Minibinder design against a bacterial polymerase beta nucleotidyltransferase domain-containing protein

The surface that the binder covered had an exposed leucine and phenylalanine on a helix, a rim of charged and polar side chains, and an acidic loop alongside. It belonged to a bacterial polymerase beta nucleotidyltransferase domain-containing protein. All structures and outcomes described here were predicted by computation, and none was verified by measurement.

Target sequence: MEKAVIEEKINEIKDKIVREYKPEKIILFGSFAWGEPHEDSDVDLLVVMESNKPRIERQREVLSVIYPSDVPIDVLVHTPEELEESINKKGNLFLEDIVRNGKVLYVKPKSMFTIMLPHRPLVVLH

Starting binder sequence: MFEELLEMLSDLEGQKAFSPEDIKEAKALLKEVQELLKKEKENGNDDDDDNEEFAVYVMNLIIRAKEKNNPEYIKDVLPMLLRARDMLKKR

This is the structural model for those sequences.
């Protein structure tokens, strides 16, 4: 599948999530953001949004909005507070890599939460 | 878990499809990451659960490399390990 076609499909998925959830941020990670996509590569997304539901339930709901899909998609859904705690207090390398080095697809206008990272200048979600 | 990743990389080292140089580099970087994580555990902070996702993600790339006999998956592992090392060094 051509890179431009994949990018368009990713943008369509992003738009569906934005319309349904109004998230704070959407970040692309994995091979489509960091590497060279392969035939069976998943589109990997981190959705940052407020929620009172358990994380697994949030992820199932977002997936149900996105599918059916022409490409395999995996979604993580964290609140800003969960993300800040996982990175800043617990030192989660995986989530830190996504936040620092992922490709930002969407940032909510005019609403911001500050995410603080340990031992380094803070990452601010705009 | 990092020891399991090192063993999995060593299994690929003897296979023709994979660059010995890339495998050796991936093993060296993984050992560096492991050593840096040990340094952060000065106060008995055991972060195995918090870094399990990182290790599982790398493990799946290595599994796919082996199943598909495709070295491009190992080329995805290298930058990820480099970034992890750099992030840990800046802590």
């Amino acid at each position: 599948m051509e890179k431009a076609v994949i990018e368009e499909k990713i943008n369509e998925i992003k738009d569906k999530i934005v319309r349904e959830y109004k998230p704070e941020k959407i970040i692309l990670f994995g091979s489509f953001a960091w590497g060279e996509p392969h035939e069976d590569s998943d589109v990997d997304l981190l959705v940052v949004m407020e929620s009172n539901k358990p994380r697994i339930e949030r992820q199932r709901e977002v997936l149900s909005v996105i599918y059916p899909s022409d490409v395999p998609i995996d979604v993580l859904v964290h609140t800003p507070e969960e993300l800040e705690e996982s990175i800043n207090k617990k030192g989660n390398l995986f989530l830190e890599d996504i936040v620092r080095n992922g490709k930002v697809l969407y940032v909510k206008p005019k609403s911001m939460f500050t995410i603080m990272l340990p031992h380094r200048p803070l990452v601010v979600l705009h | 878990m990092f020891e399991e990743l090192l063993e999995m990389l060593s299994d690929l080292e003897g296979q023709k499809a994979f660059s010995p140089e890339d495998i050796k580099e991936a093993k060296a970087l993984l050992k560096e990451v492991q050593e840096l994580l040990k340094k952060e555990k000065e106060n008995g902070n055991d972060d195995d659960d918090d870094n399990e996702e990182f290790a599982v993600y790398v493990m799946n790339l290595i599994i796919r490399a082996k199943e598909k006999n495709n070295p491009e998956y190992i080329k995805d592992v290298l930058p990820m390990l480099l970034r992890a090392r750099d992030m840990l060094k800046k802590r």

The 91-residue binder met the target mainly through its third and fourth helices. Binder F54, Y57, M80 and L88 gathered around target L93 and F94, while binder R83 and R91 formed salt bridges with target D97 and E96, respectively. Binder K68, E72, Y73 and D76 lay along the loop bearing target H38 and D40. Each variant was made from the best design so far and compared with it.

1. The short version for D50A/N51Q: likely better binding. Both positions lay in helix 3. Binder N51 had rested against target L93 and hydrogen-bonded to its backbone; the longer glutamine kept these contacts and also reached the backbone of target G91. Alanine at binder position 50 gave up most of the aspartate's contact with target K90. The added hydrogen bond was a plausible source of the gain, although the changes were not tested separately. Both were carried forward in the new best design so far.

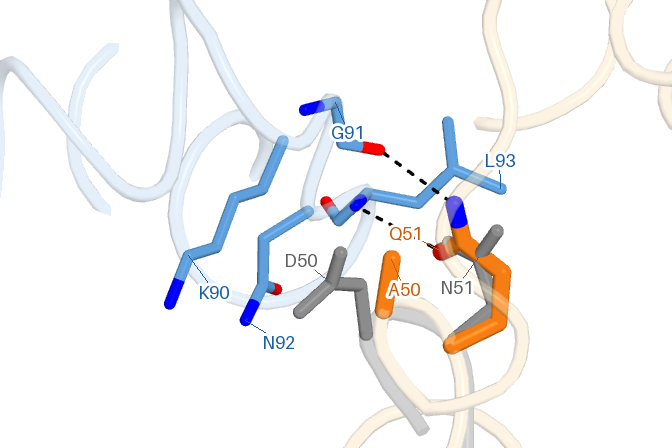
D50A/N51Q beside target K90, G91, N92 and L93, with old side chains in gray, new ones in orange and target residues in blue. The close-ups each come from a single predicted structure, whose polar contacts are dashed; the description keeps to bonds found in a majority of the models.

2. The binder was changed by R83S/L88I, and a large predicted impairment followed. In helix 4, R83 had lain against target W34, D97 and N101 and paired its charge with D97. The small, neutral serine managed only a hydrogen bond to D97. Binder I88 still touched target L93, as the leucine had. Losing arginine's reach and charge probably hurt, but isoleucine, which is less suited to helices than leucine, may have contributed. Neither change was kept.

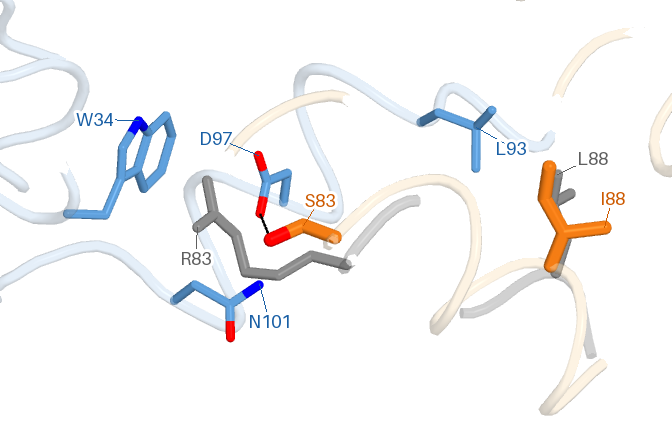
R83S/L88I with target W34, L93, D97 and N101.

3. With D47E/L78I, the binder was predicted to bind about as before. The longer glutamate in the binder's loop settled against target K90, which D47 had only grazed. Position 78 in helix 4 had no lasting contact with the target as either residue. The extra contact at the rim apparently counted for little, and the best design so far stood.

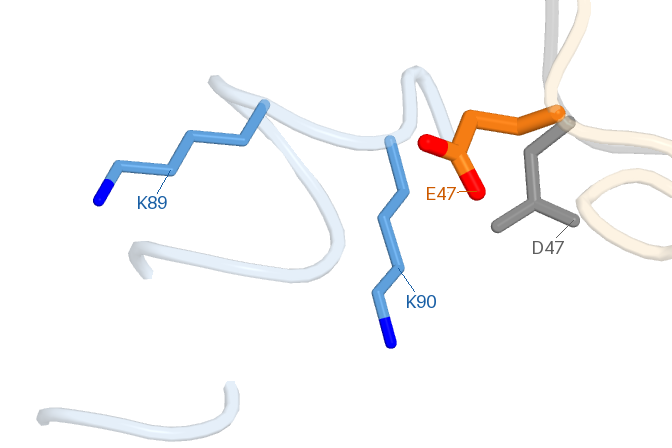
D47E near target K89 and K90.

4. In short, F54L/A84E likely made binding much worse. Binder F54 in helix 3 had spanned target L93 and F94, whereas leucine reached only F94. In helix 4, E84 brought a charge to the edge of that hydrophobic pair while making little contact. Binder L37 and Q51 also lost their hold on L93. Both the missing ring and a carboxylate beside nonpolar groups could have been costly, and the variant was dropped.

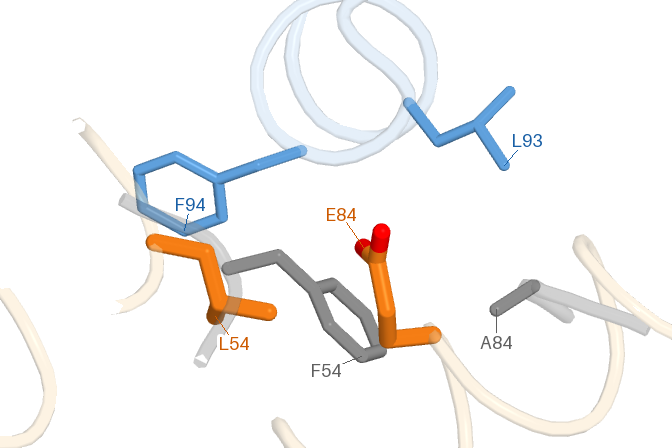
F54L/A84E with target L93 and F94.

5. The changes Y57I/L88I led to a severe impairment of modelled binding. Binder Y57 in helix 3 had combined a hydrogen bond to target D44 with packing against target F94, a double role that isoleucine cannot fill. The variant could not be placed reliably on the target, so its new contacts were unknown. With L88I also present, the loss could not be assigned to the tyrosine change alone. Both were discarded.

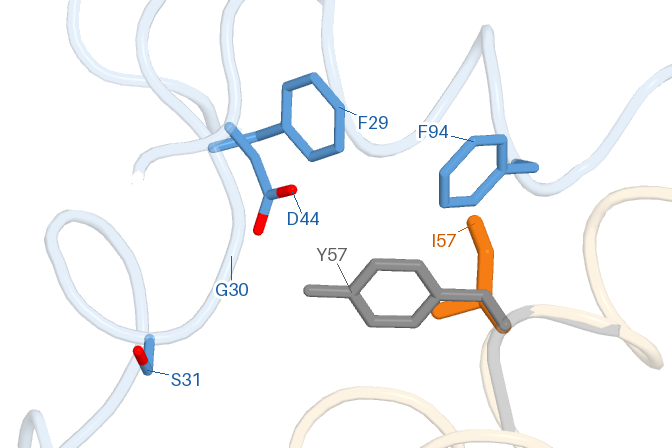
Y57I, with the variant laid onto the earlier design's pose, near target F29, D44 and F94.

6. Carrying D47L/A50T, the binder was expected to bind far less readily. Loop residue L47 only brushed target K90, as the aspartate had, and T50 stayed marginally in touch with target N92. Binder Q51 and L37 came away from target L93, despite new hydrogen bonds elsewhere from binder N70 and Y73 to target D40. The branched threonine may have disturbed the seating of neighbouring Q51. The pair was not retained.

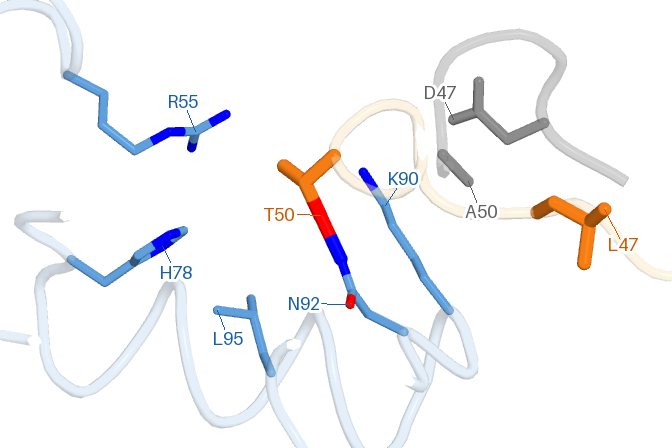
D47L/A50T, with the old binder laid onto the new pose, near target R55, H78, K90 and N92.

7. The short version for L37M/D47E: likely no change. Methionine in helix 2 kept little of the leucine's contact with target L93, while binder E47 leaned on target K90 and made a hydrogen bond with it between their backbones. Binder M87 gained contact with L93, but binder K68 lost its salt bridge to target D40. Gains and losses may have cancelled, and neither change was adopted.

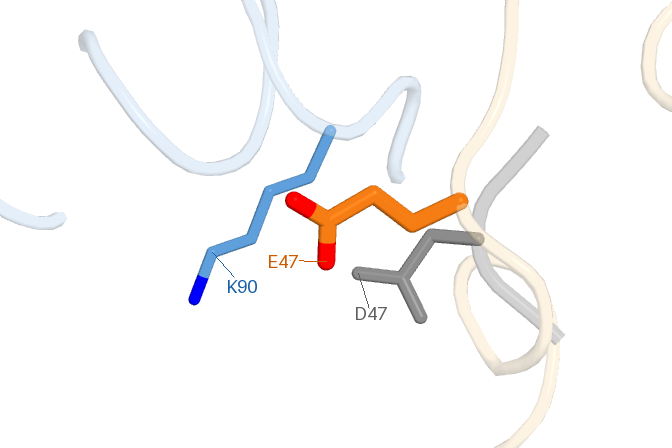
D47E beside target K90.

8. The binder was changed by A50D/Y73F, with no net effect on predicted binding. The restored aspartate again lay against target K90. In helix 4, F73 lacked the tyrosine's hydrogen bond to target D40, but its ring rested on target H38 and D40. This suggested that the hydroxyl was dispensable and that Q51 had mattered more than A50 in the first variant, though offsetting effects remained possible. The best design so far kept A50 and Y73.

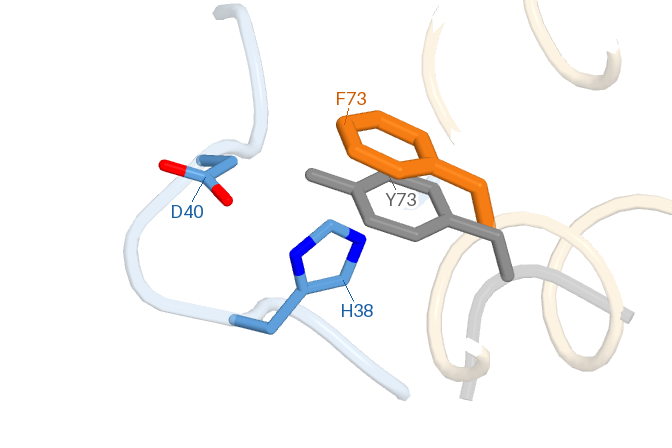
Y73F with target H38 and D40.

9. With Q51R/L88F, the binder was predicted to bind much less readily. Both original residues had fitted against target L93, and Q51 had hydrogen-bonded to the backbone of target G91 and L93. No dependable arrangement of the complex emerged, so there were no new contacts to interpret. Crowding of L93 by the larger side chains was one possible cause. The variant was set aside.

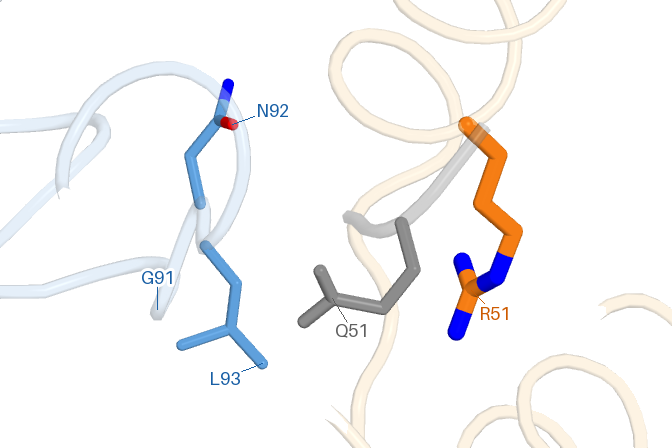
Q51R near target G91, N92 and L93.

10. In brief, A50G/L88I likely gave far worse binding. Binder I88 remained against target L93, and G50 only skimmed target N92 and F94. Binder Q51, however, lost its hydrogen bonds to the target backbone, even as binder D47 gained contacts with target K90 and N92. Flexible glycine may have loosened helix 3, but every variant containing L88I had fared very poorly, so either change could have been responsible. Neither was kept.

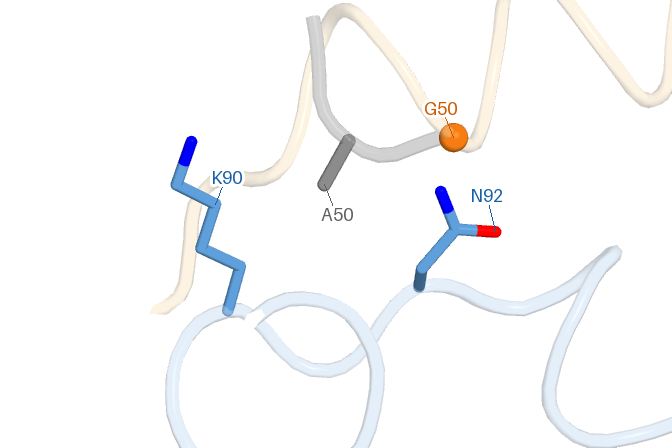
A50G beside target K90 and N92.

11. After the changes R64K/R91H, computed binding was impaired. Lysine in helix 3 preserved the salt bridge from binder position 64 to target D42. At the binder's C terminus, R91 had hydrogen-bonded to the backbone of target G91 and paired with target E96; histidine exchanged these for contact with target H119. That exchange seemed the likelier cost, since histidine is shorter and mostly uncharged. Both arginines stayed.

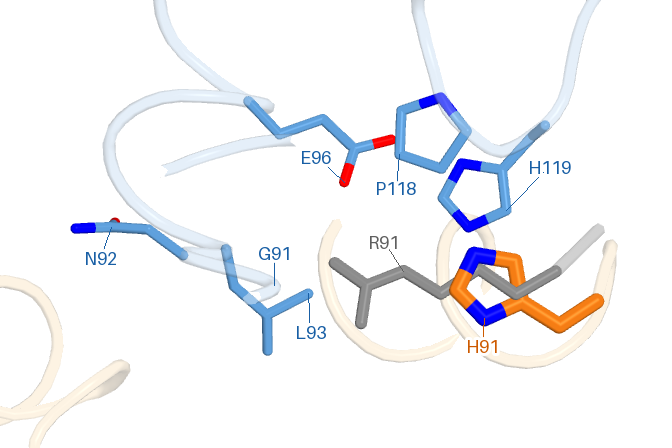
R91H with target G91, E96 and H119.

12. Bearing L37M/R91F, the binder was expected to bind less readily. Neither new side chain held a steady contact, so binder position 37 no longer met target L93, and position 91 released target G91 and E96. Phenylalanine could supply neither arginine's charge nor its side-chain hydrogen bonds. Because L37M had appeared in a neutral variant, R91F was the stronger suspect. The pair was dropped.

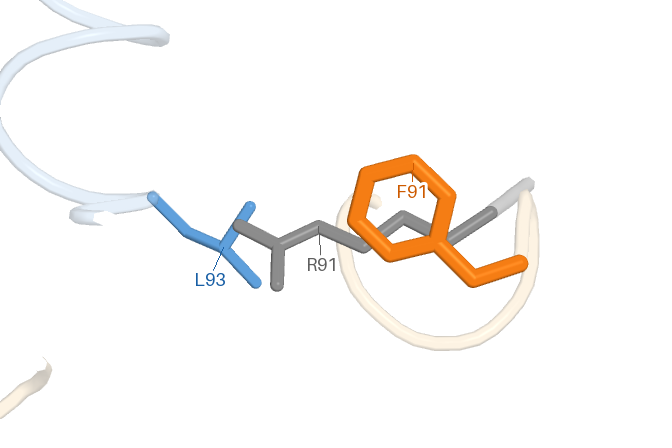
R91F near target L93, with the old binder laid onto the new pose.

13. The short version for L88E/R91L: likely much worse binding. Both new residues touched target L93, but E88 set a charge against that hydrophobic side chain, and L91 gave up the polar links to target G91 and E96. Binder E53 also shifted from target N92 and F94 toward L76 and H78. Simply touching L93 was apparently not enough, and neither change went forward.

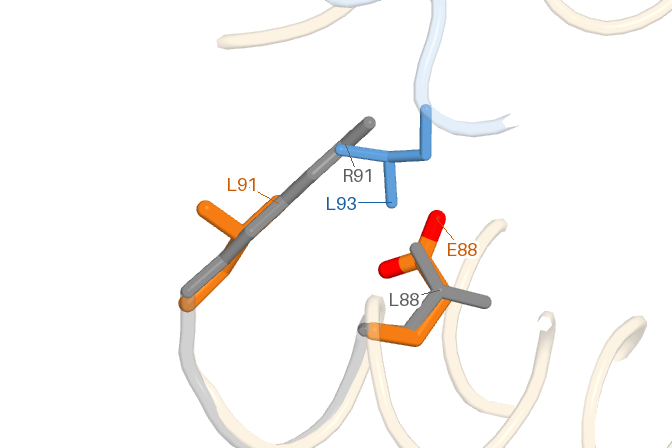
L88E/R91L at target L93, with the old binder laid onto the new pose.

14. The binder was changed by D47N/R91H, and predicted binding suffered. Loop residue N47 remained at the fringe of target K90. This time binder H91 hydrogen-bonded to target E96, but the salt bridge and the contacts with target G91 were gone. As with the other replacements at position 91, the likely problem was losing a side chain that could serve both sites at once. The best design so far was unchanged.

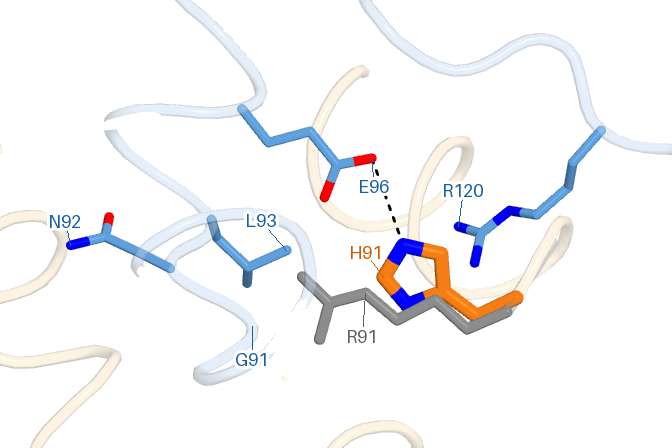
R91H with target G91, E96 and R120.

15. With Y73F/R83Y, the modelled binder took to the target less readily. Binder F73 sat against target H38 and D40, as in the neutral eighth variant. Binder Y83 left target W34 and N101 and hydrogen-bonded to target E96 and R100, still touching D97 but without a salt bridge. As with serine, neutral hydrogen bonds seemed a poor substitute for arginine's charge pairing. The variant was not kept.

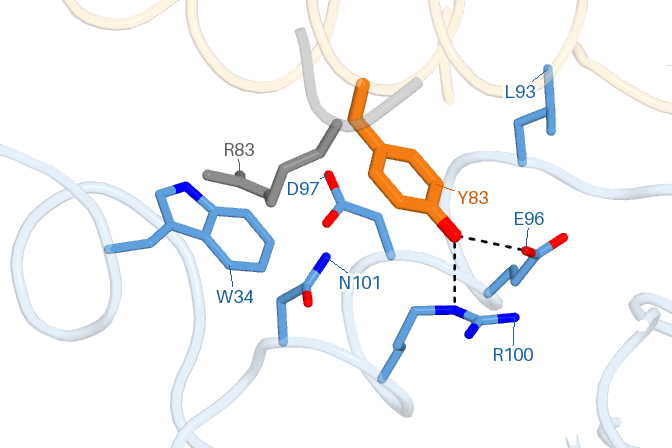
R83Y among target W34, E96, D97, R100 and N101.

16. In short, E53R/R64S likely weakened binding. In helix 3, R53 stayed against target F94 and hydrogen-bonded to target H78 in place of N92, but it brought a positive charge close to target R55. Binder S64 lost the salt bridge to target D42 and found no other partner. Repulsion at one position and lost attraction at the other could each have contributed. Both changes were discarded.

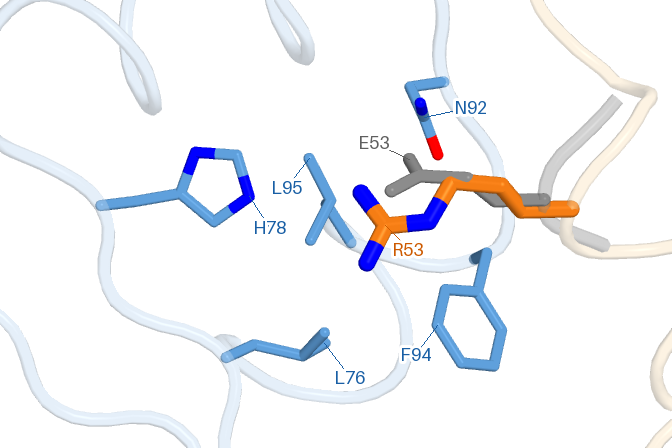
E53R near target H78, N92 and F94.

17. The binder was changed by P79V/M80Q, and what followed was a predicted enhancement. In helix 4, V79 brushed target W34, where proline had made no stable contact. Q80 traded methionine's packing on target F94 for glancing contacts with G30, W34 and F94. Elsewhere, binder D47 and A50 closed on target K90, and the A50 backbone hydrogen-bonded to target N92, while binder L37 left target L93 and binder K68 lost its salt bridge. These contacts did not clearly explain the gain. Removing a proline may have let helix 4 form more regularly, but neither change was tested alone. Both were carried forward.

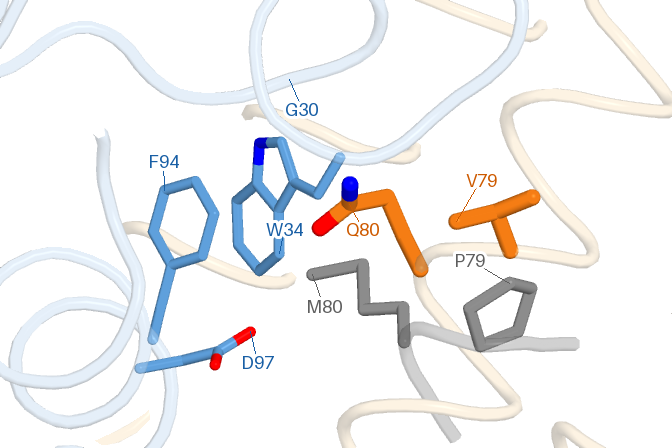
P79V/M80Q with target G30, W34, F94 and D97.

The best design overall was variant 17, which carried D50A/N51Q/P79V/M80Q. It was predicted to bind far better than the starting design, and its interface was modelled with confidence.

Final binder sequence: MFEELLEMLSDLEGQKAFSPEDIKEAKALLKEVQELLKKEKENGNDDDDAQEEFAVYVMNLIIRAKEKNNPEYIKDVLVQLLRARDMLKKR

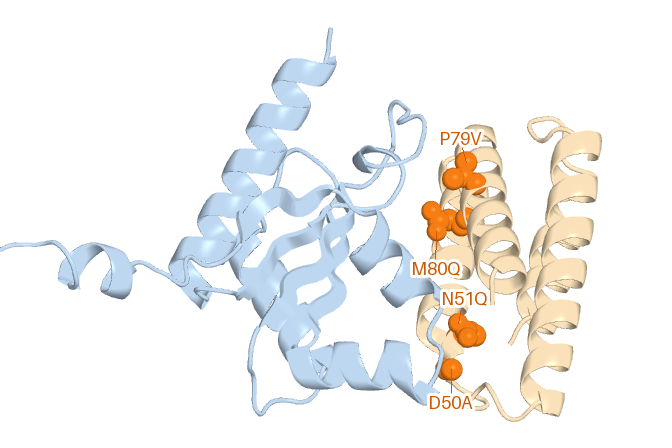
The whole final complex, with the target in pale blue, the binder in pale orange and the side chains that differ from the start as orange spheres.

The predictions favored a hydrophobic cover for target L93 and F94, supplied by binder F54, Y57, A84, M87 and L88, with the tyrosine also hydrogen-bonding to target D44. Beside it they favored glutamine at binder position 51, long enough to reach the backbone of target G91 and L93. Around the rim they favored complementary charges: binder R83 with target D97, binder R91 with target E96, binder E53 with target R55, and a positive residue at binder position 64 with target D42. An aromatic ring at binder position 73 suited target H38 and D40, apparently with or without a hydroxyl. Valine and glutamine at binder positions 79 and 80 were preferred, as a pair, to proline and methionine.

Because the changes came in pairs, the lessons on what to avoid were inferences. The predictions went against variants that placed acidic residues at binder positions 84 or 88, reshaped L88, removed the ring of F54 or Y57, put arginine at 51 or 53, or replaced R83 or R91. They also went against those with glycine or threonine at binder position 50, where alanine or aspartate left the neighbouring glutamine's hold on the target backbone intact.